Minibinder design against a Bacillus cereus group cyclic nucleotide-binding protein

The target was a cyclic nucleotide-binding domain-containing protein from the Bacillus cereus group, possibly a single domain of it.

Target sequence: MKKICNSIKLAEYMKQNNIDSFFSNDMKPYMELIFFKKNEFICRENEEIDYLFFFVEGKAKAFNTLSNGKSVLLCFYDSLQLLGDVELIHSQKTASNVQVMADSYCVGLPLGKVRHQLFHDAKFL

Starting binder, 74 residues: HHRTVSAPIDTPEEAQSFLDQFRYMLENGDVDGFEPDIAEVLRALAEIFDDEQLREIYEFIKENPGGVVTVKPN

The predicted pose of the binder on its target:
Amino acid sequence: MKKICNSIKLAEYMKQNNIDSFFSNDMKPYMELIFFKKNEFICRENEEIDYLFFFVEGKAKAFNTLSNGKSVLLCFYDSLQLLGDVELIHSQKTASNVQVMADSYCVGLPLGKVRHQLFHDAKFL
Amino acid sequence: HHRTVSAPIDTPEEAQSFLDQFRYMLENGDVDGFEPDIAEVLRALAEIFDDEQLREIYEFIKENPGGVVTVKPN
């Protein structure tokens, strides 16, 4: 992943997707614009999460792989998806692989900076 | 948003039927008269993905059959 320094583009994605509406607290100062190149993973099964991600532009697939090599879920999307919220709230590792199928953008919230605020955010919870 | 579409690929028969119709769409550029849930999924994929990406999805499903294919278009 690559952090993009572009406050105008970040603000546009946040407005278009009503990202502020997910929180009671002001999370704007911690938001990062993040780029994923085609075939990069936003997250991988059984890894610790470092970000809450809002998928805001691009194309992605979400999938699981059973121990026998079969998939249980295969989901394709190109619209707003929140990633990592269930894992954060339930103190779980990532449940699914999410891989971009085209160059894509997320608005990322680094958990190392905001974990306390999120656990005290009534709207997010 | 509310146009989530799904087709099962859990049994060998379901997976083969899905892949046969997907291959037909890749070869002919359209989806005609197949099972309604498969046709809906394939149309939704074709709205999101270009031909190169559709071929990548086809190969992924061929190598990883099972479960359900779901598409969440804008």

All structures and outcomes here came from prediction, and none was confirmed by experiment.

The first mutant combined P65Y, G66H and T70Y. In the starting binder, which served as the template, the loop residues Pro65 and Gly66 lay at the fringe of the interface near target Ser71. Thr70, in binder strand 2, made backbone hydrogen bonds to target Leu74 and Phe76 and rested against Cys75. The mutant scored far below the template and was dropped. It could not be placed reliably on the target. Three bulky rings may have crowded the paired strands and adjoining loop, but no one swap could be blamed.

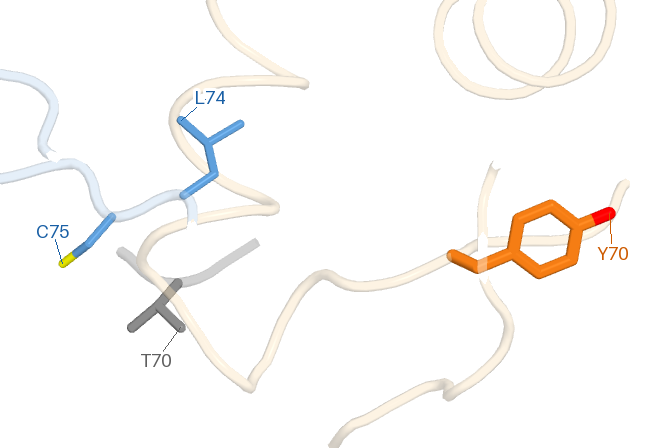
T70Y near target Leu74 and Cys75, overlaid on the template's pose, with the old side chain gray, the new one orange and target residues blue. Throughout, dashed lines are the polar contacts of just the one model drawn; only those that persist from model to model count as bonds in the text.

F60I, N64D and V71I were tried together. Phe60, in binder helix 3, lay against target Lys61, Phe63 and Leu74, while Asn64 grazed target Ser71 and Val71 touched target Phe76. The set was predicted to be very damaging, and the template stayed. No dependable binding mode emerged. Losing the Phe60 ring was a plausible cause, since isoleucine would cover less of that broad patch, though the other swaps may have contributed.

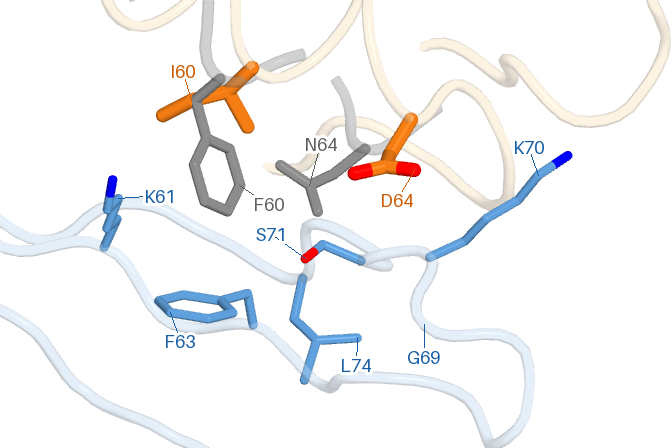
F60I and N64D with target Lys61, Phe63, Ser71 and Leu74.

The next mutant carried L45F, F49M and N64K. Leu45, in binder helix 2, met target Phe76, and the loop residue Phe49 sat against target Lys59, Phe76 and Met101. Asn64 was peripheral. This mutant fell far below the template and was discarded, with its position on the target left uncertain. Both hydrophobic swaps preserved the general chemistry while changing shape, which hinted that the fit around target Phe76 was exacting.

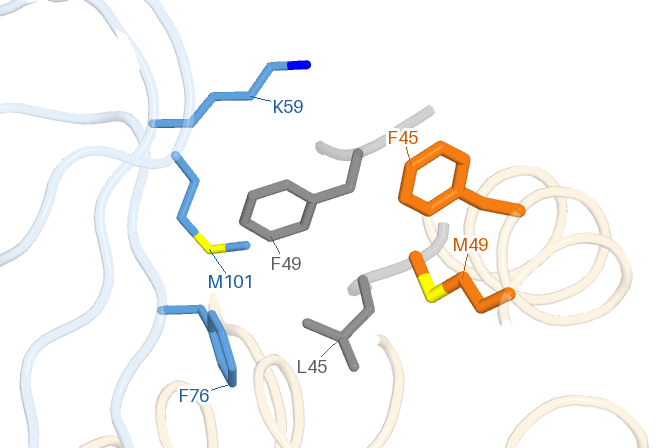
F49M and L45F, overlaid on the template's pose, with target Lys59, Phe76 and Met101.

H2N altered a loop residue near the binder's N terminus, where His2 had no lasting contact with the target. The swap was predicted to be advantageous, and the mutant became the template. Asn2 made no lasting contact either, so the interface offered no explanation for the gain.

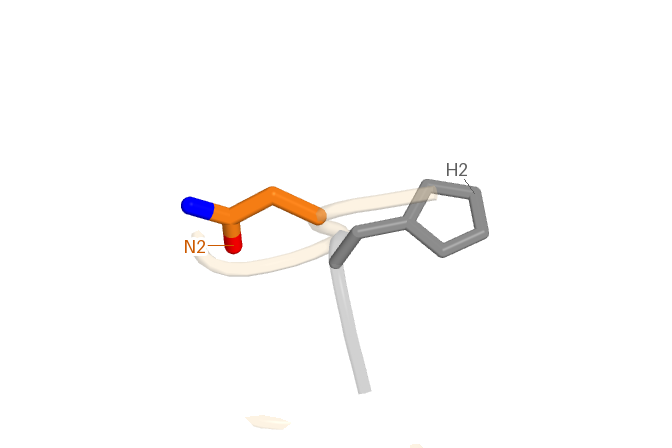
H2N, with no target residue close enough to be drawn.

V69E replaced a valine in binder strand 2 that leaned on target Phe76. It scored far below the template and was not kept. The complex no longer had a trustworthy predicted arrangement. Glutamate probably brought a charge into a hydrophobic contact, where it would shed water without finding a partner.

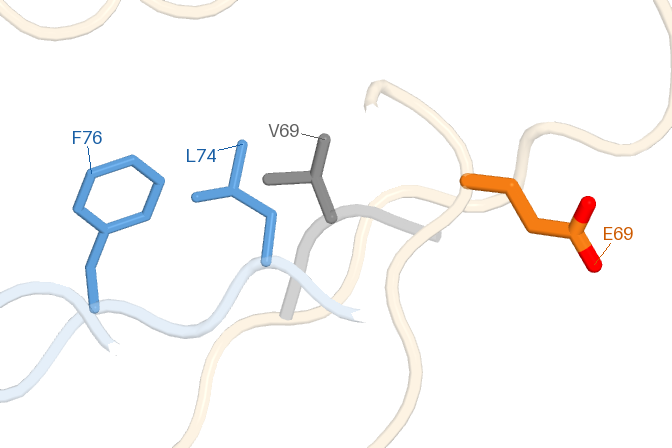
V69E, overlaid on the template's pose, with target Leu74 and Phe76.

Q53R changed a glutamine in binder helix 3 that hydrogen-bonded to target Lys59. It was predicted to be strongly damaging and was left behind. The model could not settle on a placement for this mutant. Arginine would put a positive charge beside target Lys59 and near Lys38, making repulsion a likely reason.

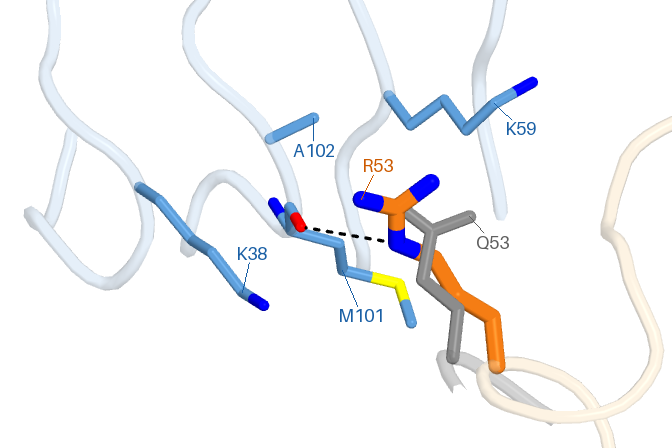
Q53R with target Lys38, Lys59, Met101 and Ala102.

V69K returned to the binder valine next to target Phe76, this time with a positive side chain. The result was far below the template, which was retained. Again the docking was unreliable. Since both charges fared badly, the position appeared to need a compact nonpolar residue, and valine's preference for strands may also have mattered.

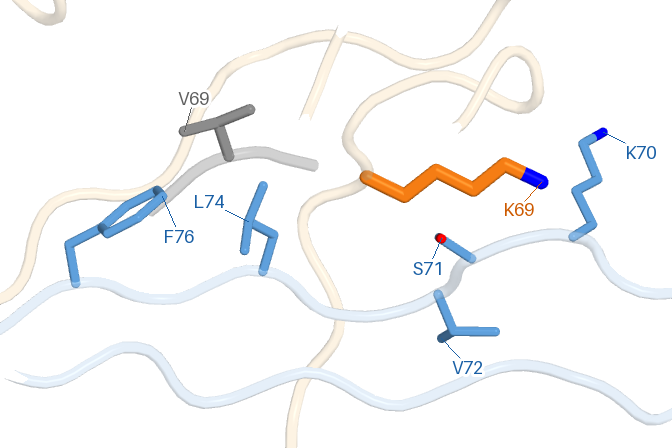
V69K, overlaid on the template's pose, with target Val72, Leu74 and Phe76 among the residues drawn.

I57F enlarged a residue of binder helix 3 that was nestled against target Phe76 and Met101. The swap was predicted to be very damaging and was rejected. No credible complex was obtained. Phenylalanine is hydrophobic too, so the likely trouble was a wide, rigid ring in a space that isoleucine already filled.

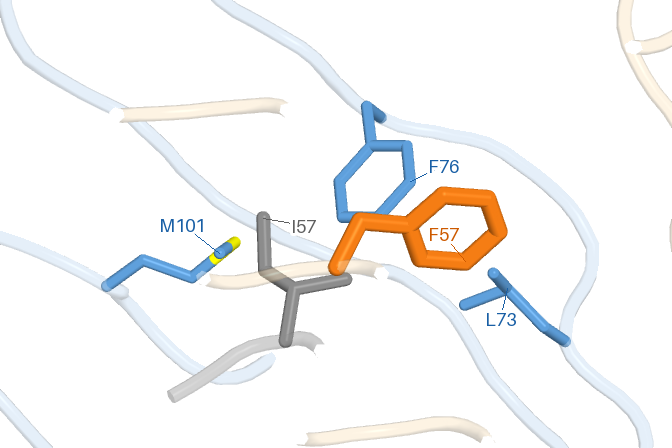
I57F with target Leu73, Phe76 and Met101.

Q53I, K72F and N74A formed the next mutant. Binder Gln53 hydrogen-bonded to target Lys59. Lys72, in strand 2, lay along target Cys75 and paired its backbone with Phe76, and Asn74 made a backbone hydrogen bond to target Asp78 and touched Ser79. The mutant scored below the template and was not carried forward. Ile53 traded the hydrogen bond for nonpolar contact with target Met101. Phe72 kept the backbone pairing but leaned on target Tyr77 instead of Cys75, and Ala74 only skimmed Asp78 and Ser79. The new hydrophobic contacts apparently did not make up for those lost.

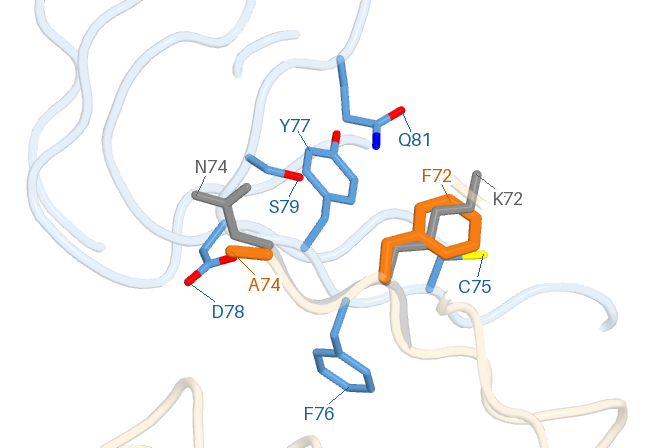
K72F and N74A with target Cys75, Phe76, Tyr77, Asp78, Ser79 and Gln81.

T70S removed a methyl group from binder Thr70, which paired with the backbone of target Leu74 and Phe76 and contacted Cys75. It scored far below the template and was dropped. Ser70 kept those same contacts. Elsewhere, binder Lys72 gained a hydrogen bond to target Gln81, and binder Asn74 lost its bond to Asp78. These shifts did not readily account for so large a drop. One possibility was that threonine's branched side chain held the strand in its extended form better than serine did.

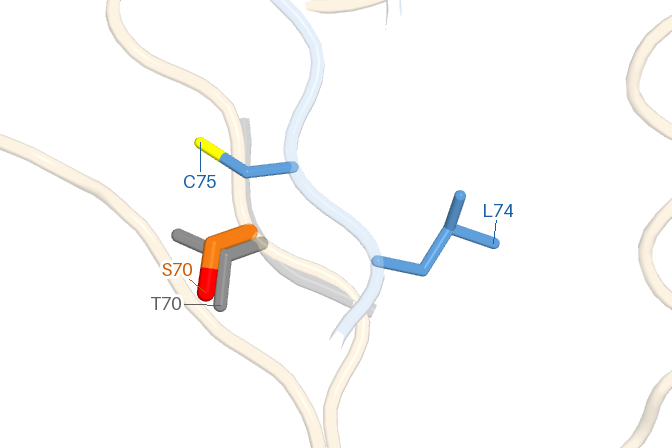
T70S with target Leu74 and Cys75.

F49Y added a hydroxyl to the binder ring that sat among target Lys59, Phe76 and Met101. This was predicted to be severely damaging, so Phe49 stayed. The mutant had no well-defined position on the target. The ring's tip was probably enclosed, leaving a hydroxyl with neither room nor a hydrogen-bonding partner.

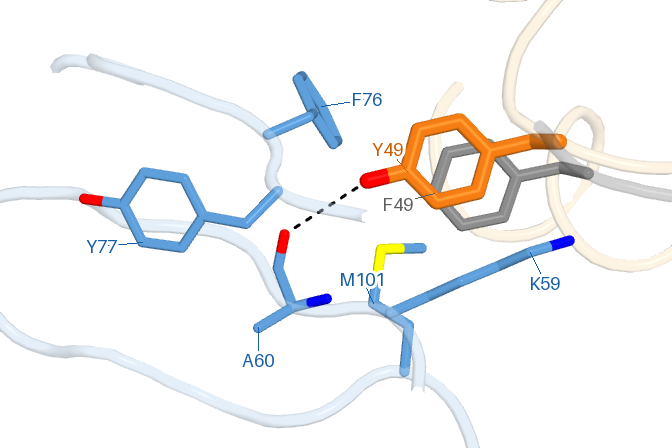
F49Y with target Lys59, Ala60, Phe76, Tyr77 and Met101.

V68E changed a residue of binder strand 2 whose backbone hydrogen-bonded to target Leu74. The mutant scored above the template and replaced it. Glu68 only brushed target Val72 and Leu74, and the backbone bond was no longer seen, so the contacts did not explain the gain. Neighboring side chains in a strand point in opposite directions, which may be why position 68 accepted a charge when position 69 had not.

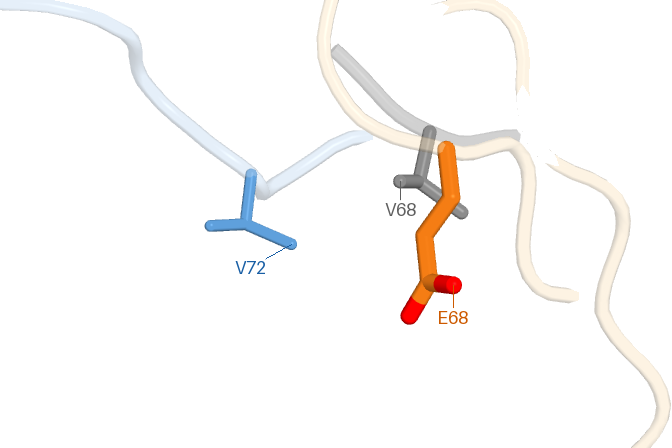
V68E with target Val72.

Q53V, F60W and P73N were then combined. Binder Gln53 hydrogen-bonded to target Lys59 and the backbone of Met101, Phe60 covered target Lys61, Phe63 and Leu74, and Pro73 lay loosely beside target Asp78 and Ser79. The combination was predicted to be damaging and was set aside. Val53 made neither hydrogen bond and scarcely reached Met101. Trp60 held on to Phe63 and Leu74 but lost Lys61, and Asn73 remained marginal. The salt bridge from binder Glu56 to target Lys38 also disappeared. Poorer pairing with the target's lysines was a likely cause, though the swaps could not be separated.

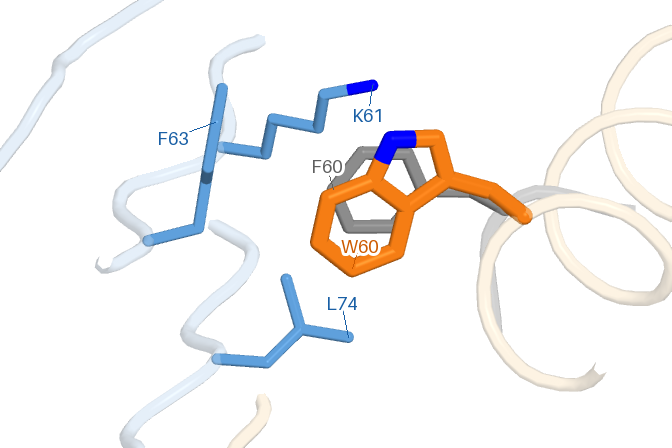
F60W with target Lys61, Phe63 and Leu74.

P73M replaced the proline of binder strand 2 that grazed target Asp78 and Ser79. It was predicted to be tolerated, scoring about level with the template, and was not adopted. Met73 was just as peripheral, which suggested that this side chain mattered little. Binder Asn74 lost its backbone hydrogen bond to target Asp78 at no apparent cost, so the same loss probably did not explain the T70S result.

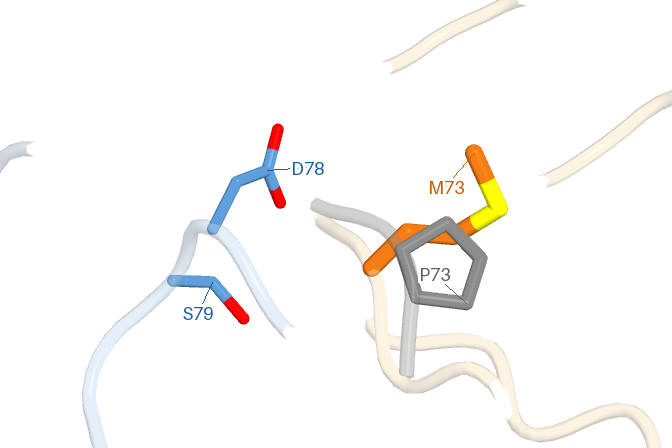
P73M with target Asp78 and Ser79.

Another mutant joined F60L, T70S and V71E. Binder Phe60 rested on target Lys61, Phe63 and Leu74, Thr70 paired with the target strand beside Cys75, and Val71 by now only lightly touched target Phe76. The mutant scored far below the template and was discarded. Its placement was unresolved. T70S had been very damaging alone and could have been enough, although a smaller side chain at 60 and a charge near target Phe76 may have added to the harm.

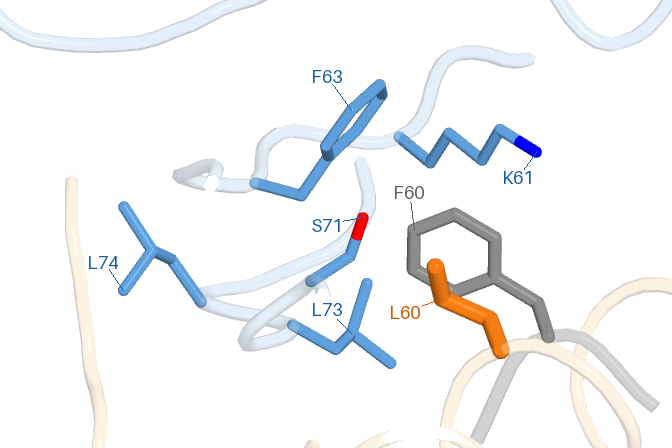
F60L with target Lys61, Phe63, Ser71, Leu73 and Leu74.

G66P, T70I and P73M were made together. Binder Gly66 hardly reached target Ser71, Thr70 bonded to the backbone of target Leu74 and Phe76 and touched Cys75, and Pro73 bordered target Asp78 and Ser79. The set was predicted to be advantageous, and this mutant became the template. Pro66 settled against target Leu74. Ile70 kept the backbone bonds and the Cys75 contact and also reached target Leu73, while Met73 stayed at the margin. The strand pairing grew longer as well. Binder Gly67 formed a backbone hydrogen bond with target Val72, and Glu68 regained the bond to Leu74 and lay against Leu73. Proline may have stiffened the loop leading into the strand, and isoleucine offered threonine's branching with more nonpolar surface. P73M had been neutral alone, so the gain probably came from G66P, T70I or both.

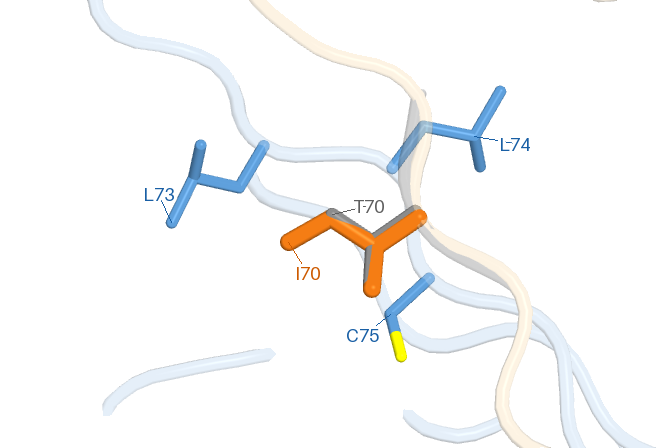
T70I with target Leu73, Leu74 and Cys75.

Q53E put a negative charge on the binder residue that hydrogen-bonded to target Lys59 and the backbone of Met101. The mutant scored about the same as the template, and Gln53 was retained. Glu53 lay against Lys59 and formed a salt bridge with it, but the bond to Met101 was gone, as expected for a side chain with no amide to donate it. The gain and loss may have canceled. Together with Q53R, this suggested that the position suited a partner for the target lysine.

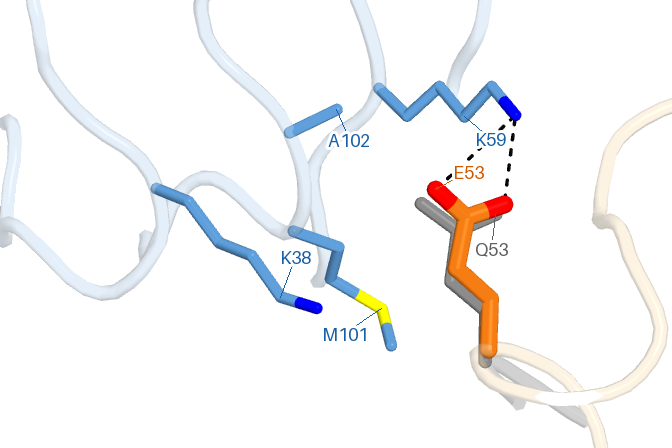
Q53E with target Lys38, Lys59, Met101 and Ala102.

I61V shortened a residue of binder helix 3 that contacted target Leu74. It was predicted to be tolerated, with no clear gain, and the template kept Ile61. Val61 made only glancing contact with Leu74. The missing methyl group may have mattered little because binder Phe60 and Pro66 also covered that leucine.

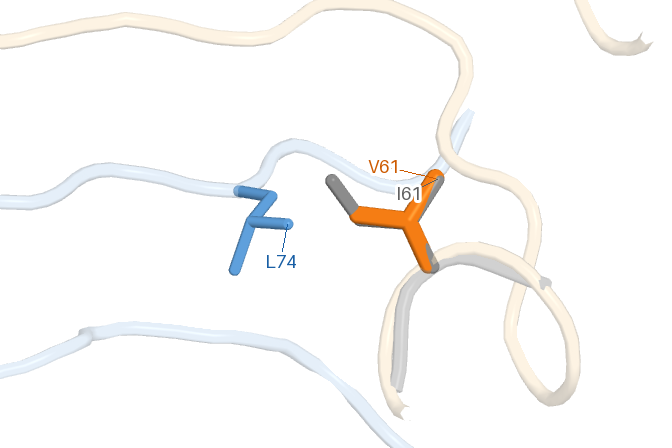
I61V with target Leu74.

V31T changed a binder loop residue that had no persistent contact with the target. The mutant came out roughly even with the template and was not taken forward. Thr31 also stayed clear of the target, and a neutral result was consistent with a similarly sized swap away from the interface.

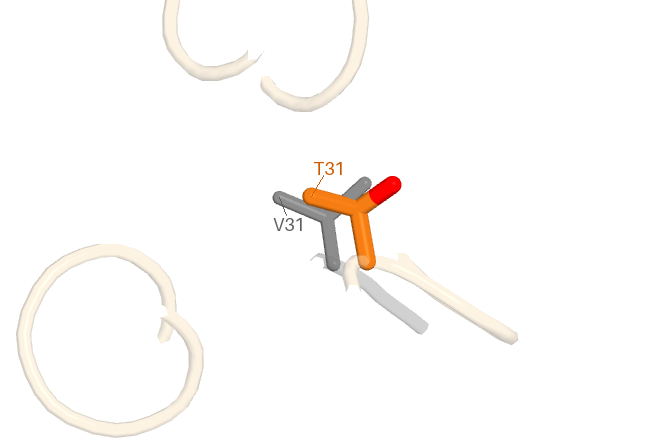
V31T, with no target residue near enough to be drawn.

The best design overall carried H2N, G66P, V68E, T70I and P73M. It scored far above the starting binder, and its interface was predicted with confidence.

Final binder sequence: HNRTVSAPIDTPEEAQSFLDQFRYMLENGDVDGFEPDIAEVLRALAEIFDDEQLREIYEFIKENPPGEVIVKMN

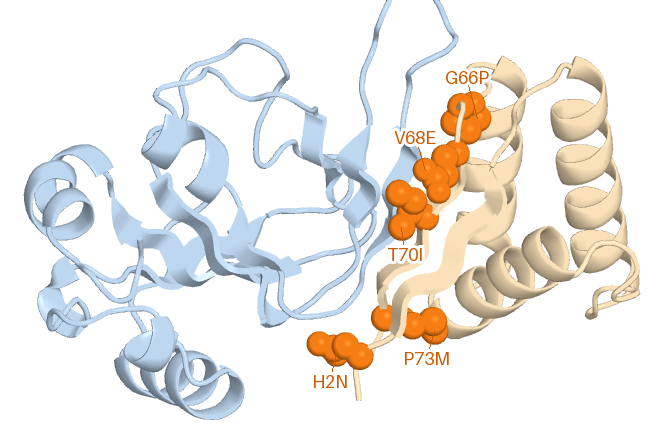
The whole final complex, with the target pale blue, the binder pale orange and the side chains that differ from the start as orange spheres.

The predictions favored a binder that paired its backbone with the target from Val72 to Asp78, using binder residues 67, 68, 70 and 72. A branched side chain at binder position 70 suited this pairing, and the best design had isoleucine there against target Leu73 and Cys75, with Pro66 against Leu74. Serine at 70 was disfavored, as was the combination that placed tyrosine there.

They also favored a closely fitted nonpolar cluster around target Phe76 and Met101, made of binder Leu45, Phe49, Ile57 and Val69. The swaps to avoid were a hydroxyl at 49, a ring at 57 and either charge at 69. Phenylalanine was the safest choice at binder position 60, over target Lys61, Phe63 and Leu74, though its replacements were only tried alongside other swaps.

On the polar side, the predictions favored glutamine or glutamate at binder position 53 to meet target Lys59, and disfavored arginine. The best design also kept the backbone hydrogen bond from binder Ile48 to target Lys59 and the salt bridge from binder Glu56 to target Lys38. Asn2 and Glu68 were favored for reasons the contacts did not reveal, while binder positions 31, 61 and 73 tolerated the single swaps tried there.